User: The target is a bacterial S23 ribosomal protein, with this sequence: MATGIENLIIYKQSERIEIFLHKFTEKFPVDERYRMVDQIRRASNAISSNIAESYGRYSYKEKVRYMHIARGEASELRQLIIRAQKKNYIKEDSMKFVEEKITELMKGINGYIKFLRNKDNQLTA

The starting design is an 88-residue minibinder: DDDDDDAEDDFDDLKFAALLLIEDDDDEDAKNAVYEALDEIREALEESDDSEEALEAGVDRFREIAKEFGLDPSTLNAFAARLRRRRQ

A model of the two together, with the target as the first chain:
Amino acid sequence: MATGIENLIIYKQSERIEIFLHKFTEKFPVDERYRMVDQIRRASNAISSNIAESYGRYSYKEKVRYMHIARGEASELRQLIIRAQKKNYIKEDSMKFVEEKITELMKGINGYIKFLRNKDNQLTA
Amino acid sequence: DDDDDDAEDDFDDLKFAALLLIEDDDDEDAKNAVYEALDEIREALEESDDSEEALEAGVDRFREIAKEFGLDPSTLNAFAARLRRRRQ
């Protein structure tokens, strides 16, 4: 019975991005382990964690709050990936692919927020 | 539908593994071989009734490329293992 969070498209997208970046950052210079690698892995994990937190809340207002946090983490992650490419830690083609996936995720997060706000408005109308 | 989304997700995973194959390699022949194979796999997925068969053929193609150019196939092998588990 797969009716839980694992069927939520944005959660699946965030999990895939986290897995991708875990592998990519294994190749980063050792001296970035506790700097950029940590930042990327923290931000990518935070996206999925905040989506899961939103999913587990009952209030639509609370669900939206956590989705805003997830969107902020996605924005940070995108900038970290661009910076990693500028530092030559990942190739441009790899950066563009990952950036595209993050952008798709952010569009999905925005759509989910709109959905949740419409649901909240239906309750208060 | 769900099947179309799964195939697109699987192709993205395979492309990710392929990009990792060449990430530390500056050999233009390896890069060209990977991109040519990605195009072939994309076409096969569009033409195939069995997307898993096309993806498995793609994995085999990338293994040949990895062997030819001395590249690390670890992420590719992890993808292949996930694909096999879903068939069972």

Where do they meet?

Model: The binder's first helix lies against a helical patch formed by the target's F20, F24 and F97. Around it are the target's basic R16, K23, K27 and K101, its D93 and S94, and a loop carrying K91. All structures and outcomes here are computed, and none is measured.

User: The first trial mutates the binder with D9E+E23M+A57G. What happens?

Model: Predicted binding falls, so the start remains the current lead. The variant has no reliable pose. Binder E23 had hydrogen bonded to target S94 and the K91 backbone, which a methionine side chain cannot do. That is a plausible cause, though the mutations at binder D9, beside target R16, and A57, off the interface, may contribute.

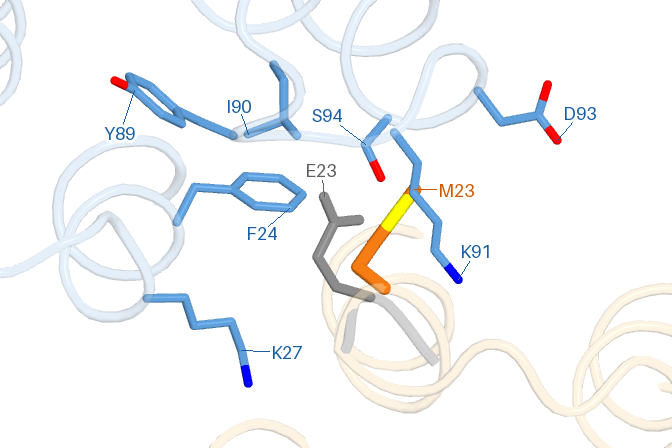
E23M overlaid on the earlier pose near target F24, K91 and S94, with the old side chain gray, the new one orange and target residues blue. Each close-up shows one of several predicted models, with close polar atoms joined by dashes; a bond that most other predictions lack is treated as absent in the text.

User: What about D9N+D24N+Y35R?

Model: This is predicted to boost binding greatly and becomes the current lead. In the binder's second helix, R35 forms a salt bridge with target D93, where tyrosine had offered a hydrogen bond and packing. Binder N9 stays against target R16, and N24 stays against target K27 without the old salt bridge. Binder L19 also reaches target D93, while I22 loses a backbone bond to target K91. The new charge pair may help, but no mutation is isolated.

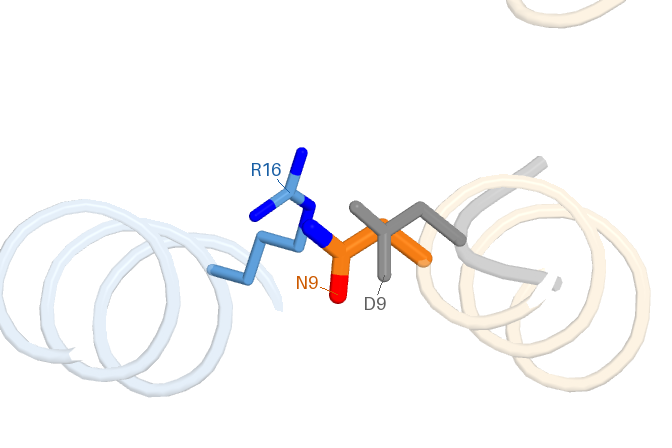
D9N beside target R16.

User: And L19R+T75W?

Model: Binding is expected to drop sharply, and no dependable pose emerges. Binder L19 had rested on target F97 and D93, and arginine probably suits that partly aromatic surface poorly. Binder T75, in the fourth helix, only grazed target K23, but a bulky tryptophan there could also interfere.

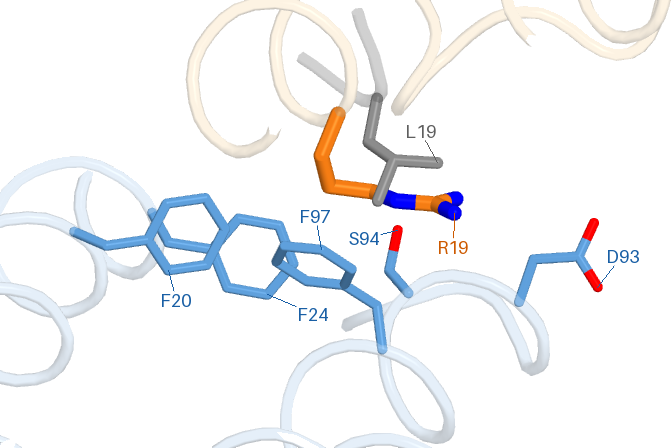
L19R among target F20, F24, D93 and F97.

User: How does F16Y+N24Y+D25Q fare?

Model: It is predicted to diminish binding substantially. Binder Y16 meets target F20, K23, F24 and F97 just as phenylalanine did, Y24 still lies on target K27, and Q25 still only brushes target K91. The contacts therefore don't explain the loss.

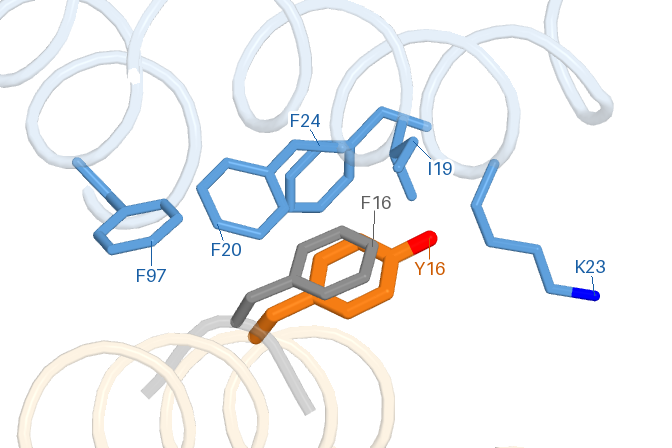
F16Y with target F20, K23, F24 and F97.

User: What does N9D+L20E+D26Y do?

Model: The prediction is much weaker binding, with no settled pose. Binder L20 had covered target K23 and F24, and glutamate would put a charge against that aromatic ring. D26Y removes the binder loop's salt bridge to target K91, and N9D restores the starting residue beside target R16. Any of these could contribute.

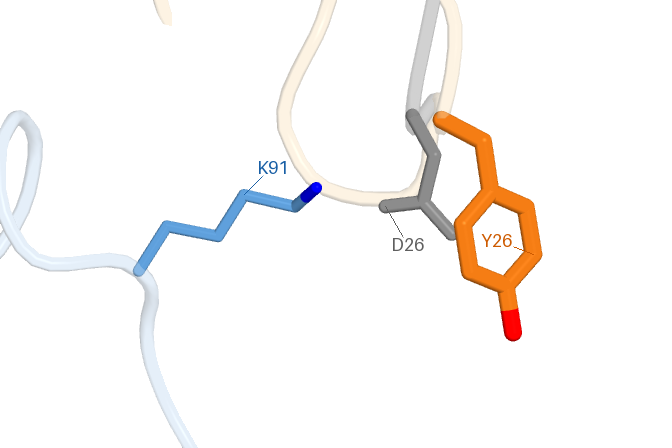
D26Y overlaid on the earlier pose beside target K91.

User: What about D13Q+F16N?

Model: A large loss of binding is predicted, and the placement becomes uncertain. Binder D13 gives up the charge that paired with target R16. Binder F16, which sat among the target's phenylalanines, becomes a small polar residue that probably makes a poor partner for them.

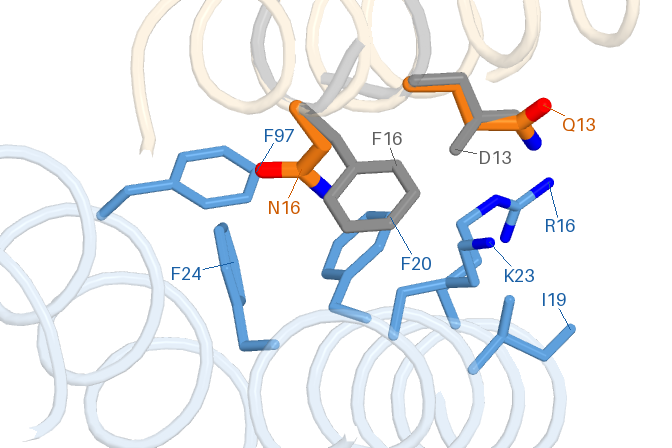
F16N and D13Q overlaid on the earlier pose near target R16, F20, F24 and F97.

User: And E23D+N24D?

Model: Modelled binding weakens greatly, leaving no trustworthy pose. Aspartate keeps the charge of binder E23 but is a carbon shorter, so it may not reach target S94 and the K91 backbone. N24D also returns the starting acid beside target K27, so the effect of length is not isolated.

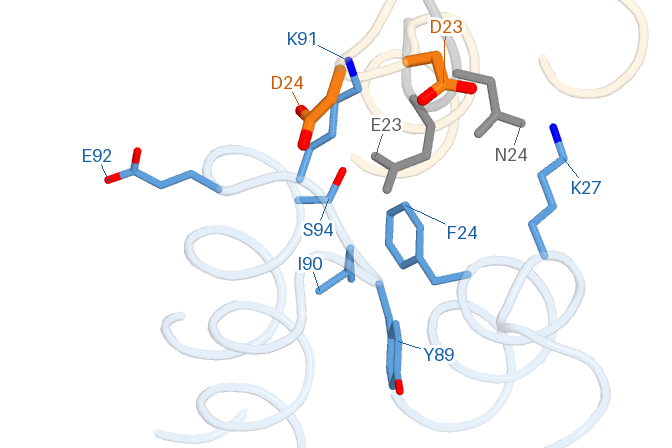
E23D and N24D overlaid on the earlier pose near target K27, K91 and S94.

User: What happens with F16Y+N24Y alone?

Model: This pair is predicted to diminish binding severely, so the earlier loss does not require D25Q. This time the pose is unreliable too. A hydroxyl on binder residue 16 may be unwelcome among the target's aromatic rings, or tyrosine at binder position 24 may fit poorly beside target K27.

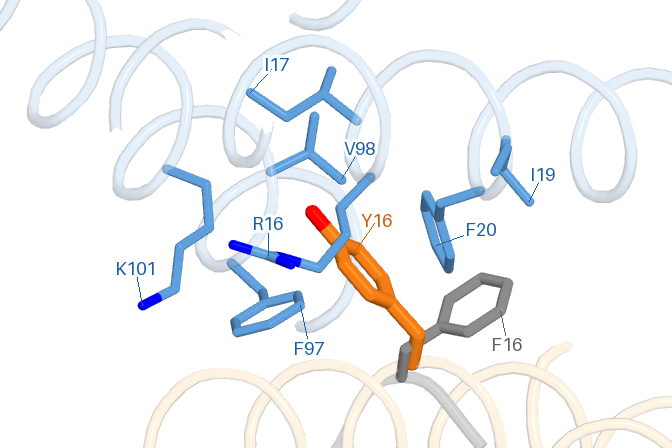
F16Y near target R16, F20 and F97.

User: How about D13S+F16W?

Model: Expected binding falls steeply, without a clear pose. Serine cannot keep binder D13's salt bridge with target R16. Tryptophan keeps binder position 16 aromatic, but may be too large for the space between target F20, F24 and F97.

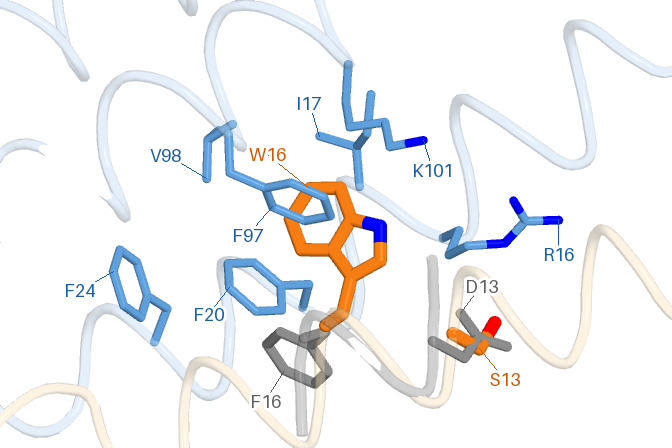
F16W and D13S near target R16, F20, F24 and F97.

User: What comes of D13N+N24S+D26Y?

Model: It is predicted to diminish binding heavily, and the binder has no well-defined position. The mutations remove the acids at binder D13 and D26 that paired with target R16 and K91, and shorten the side chain that lay on target K27. Losing charge pairs on so basic a rim is a likely cost.

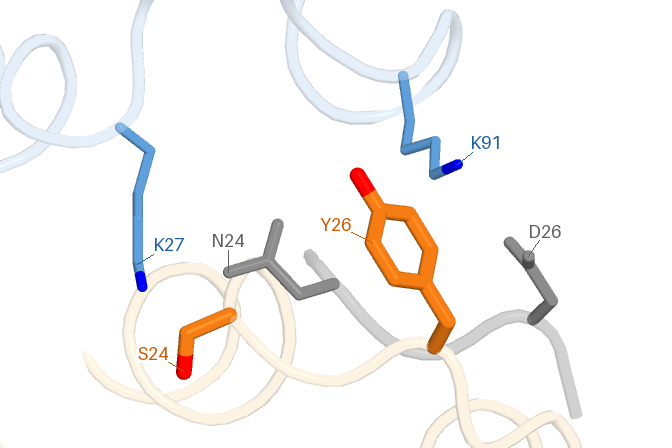
N24S and D26Y with target K27 and K91.

User: And D4E+N24G?

Model: Predicted binding declines markedly. Binder residue 4, near the start of the first helix, makes no lasting contact in either form. Glycine at binder position 24 loses the packing on target K27 and also tends to destabilize helices, making it the likelier cause.

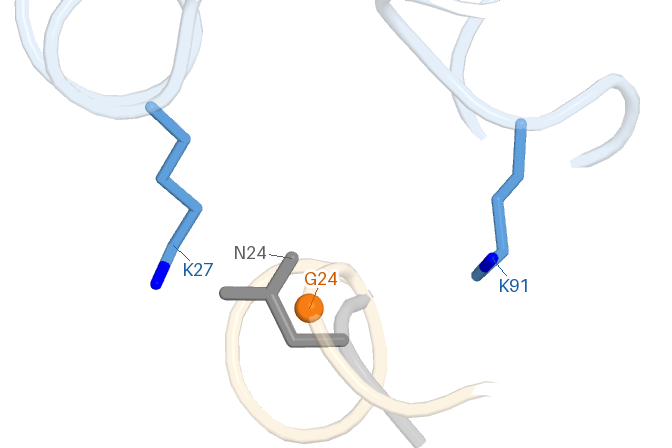
N24G near target K27 and K91.

User: What about E23F+N24D?

Model: The computed result is a major loss of binding, with no credible pose. A phenylalanine ring cannot supply binder E23's hydrogen bonds to target S94 and the K91 backbone. Together with methionine and aspartate, this suggests a need for both reach and polarity, although N24D beside target K27 again clouds the comparison.

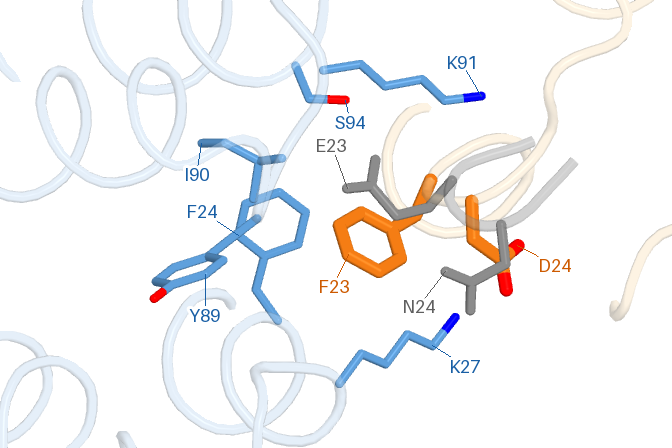
E23F and N24D near target F24, K27, K91 and S94.

User: How does F16Y+D25I do?

Model: It is predicted to diminish binding by a wide margin, and the pose is unresolved. Binder D25, in the loop, had only skimmed target K91. Every trial with tyrosine at binder position 16 has lost ground, which points toward a poor fit on the aromatic patch, though F16Y never appears alone.

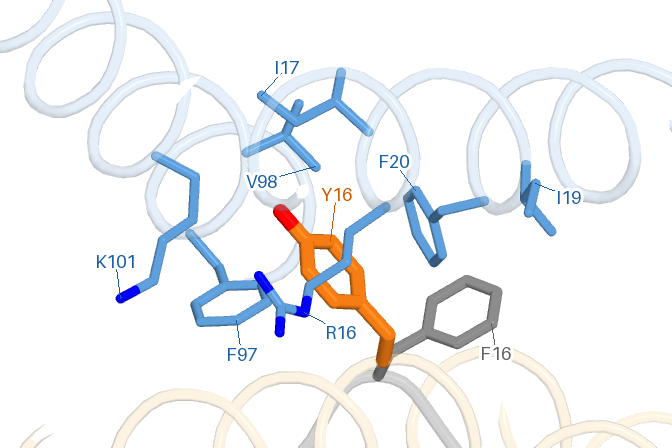
F16Y near target R16, F20 and F97.

User: What does K31V+L83F do?

Model: The pair is predicted to boost binding and joins the current lead. These binder positions, in the second and fourth helices, have no persistent contact with the target before or after. The interface doesn't explain the gain, which might come from the binder's own packing.

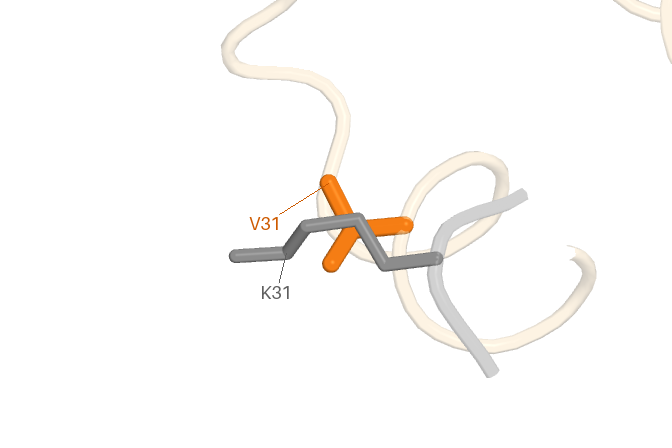
K31V, with no target residue close enough to draw.

User: And F16V+D25T?

Model: Predicted binding improves, making this the current lead. Binder V16 no longer touches target K23 but still meets F20, F24 and F97, and T25 keeps the loop's backbone hydrogen bond to target K91. Binder N9 gains a hydrogen bond to target R16. Meanwhile binder D12 stops packing on target K101, E23 leaves target F24, and R82 comes near the like-charged target K23. A compact nonpolar residue may seat better than the larger or polar ones tried at position 16, but D25T could share the credit.

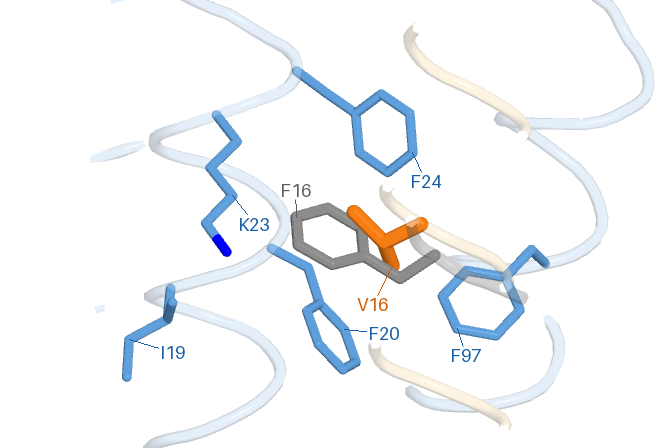
F16V with target F20, K23, F24 and F97.

User: What about I22T+G70D?

Model: Predicted binding is essentially unchanged, and the current lead stays. Binder residue 22 only brushes target K91 in either form, and loop residue 70 has no stable contact. Binder N9 loses its hydrogen bond to target R16, which suggests that bond is not decisive.

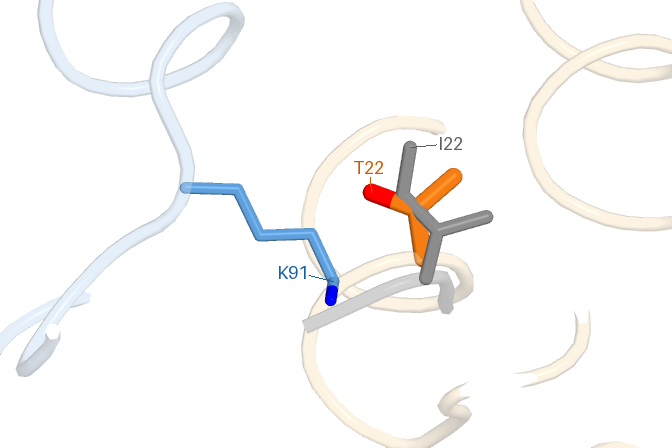
I22T beside target K91.

User: How about D3A+D4E+R42K?

Model: Binding is expected to stay about level, so these are not kept. None of these binder positions, at the start of the first helix and in the second, contacts the target consistently, although binder I22 now settles against target K91. Seeing D4E tolerated here supports N24G as the cause of the earlier drop.

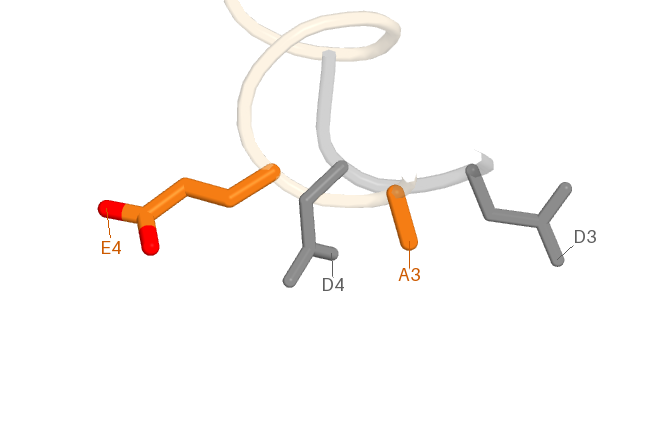
D3A and D4E, with no target residue close enough to draw.

User: And K15H+R35Q?

Model: This is predicted to diminish binding. Binder H15 lies on target F97 as lysine did, but Q35 makes only a hydrogen bond to target D93 in place of arginine's salt bridge. Binder L19 gains contact with target S94, and N24 comes off target K27. The lost charge pair is a reasonable explanation, consistent with the gain that accompanied Y35R.

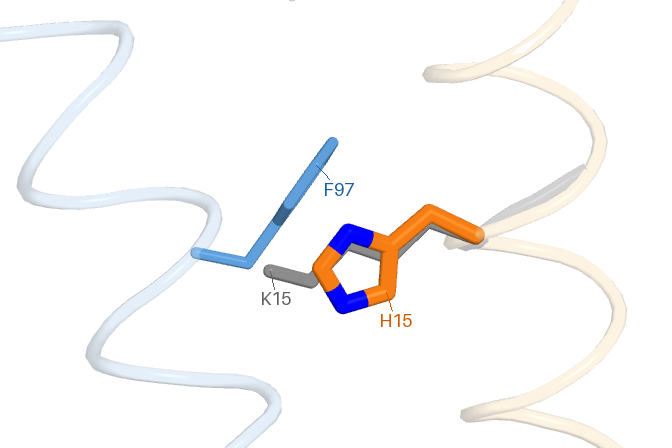
K15H against target F97.

User: What happens with D13F+L19Q+R82L?

Model: Modelled binding suffers badly, and no convincing pose remains. Binder D13 loses its charge opposite target R16, and L19, which lay across target F24, D93 and F97, turns polar. R82L removes the binder's positive charge near target K23, but any relief is apparently outweighed.

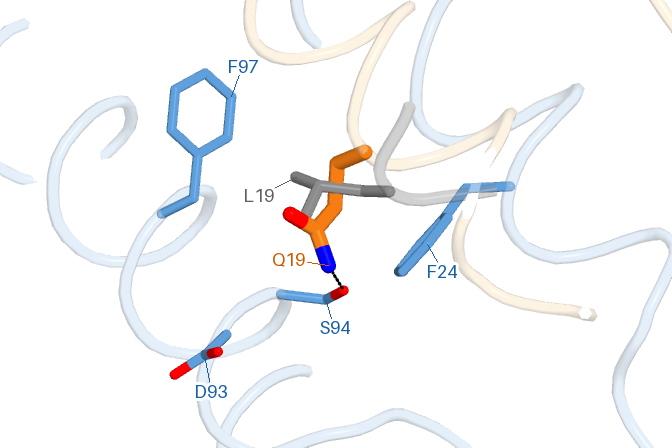
L19Q among target F24, D93, S94 and F97.

User: Which design is best overall?

Model: It is the current lead, carrying D9N+F16V+D24N+D25T+K31V+Y35R+L83F. It has a confidently modelled interface and is predicted to bind far better than the start.

Its sequence is: DDDDDDAENDFDDLKVAALLLIENTDDEDAVNAVREALDEIREALEESDDSEEALEAGVDRFREIAKEFGLDPSTLNAFAARFRRRRQ

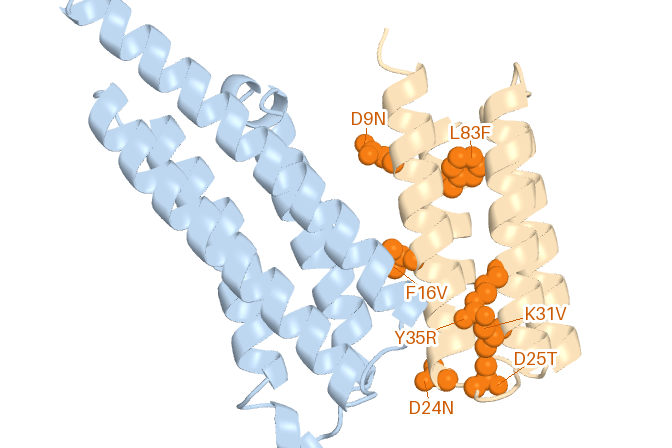
The whole final complex, with the target pale blue, the binder pale orange and side chains that differ from the start as orange spheres.

User: So what does this target want from a binder?

Model: The predictions favor a nonpolar helix face over target F20, F24 and F97, with a compact valine at binder position 16 and leucines at 19 and 20. Binder K15 and D12 also lie against target F97.

Around that core they favor matched polar partners: binder D12 for target K101, D13 for target R16, and R35 for target D93. Binder E23 supplies a long polar side chain for target S94 and the K91 backbone, and the backbone of binder T25 also bonds to target K91. Neutral asparagines at binder positions 9 and 24 suit target R16 and K27, so a basic neighbor does not always call for an acid.

They disfavor tyrosine, tryptophan or asparagine at binder position 16, polar or charged replacements at 19 and 20, loss of the charge at 13 or 35, a shorter or nonpolar residue at 23, and glycine at 24. Because every trial combines mutations, these preferences are inferences from the overall pattern.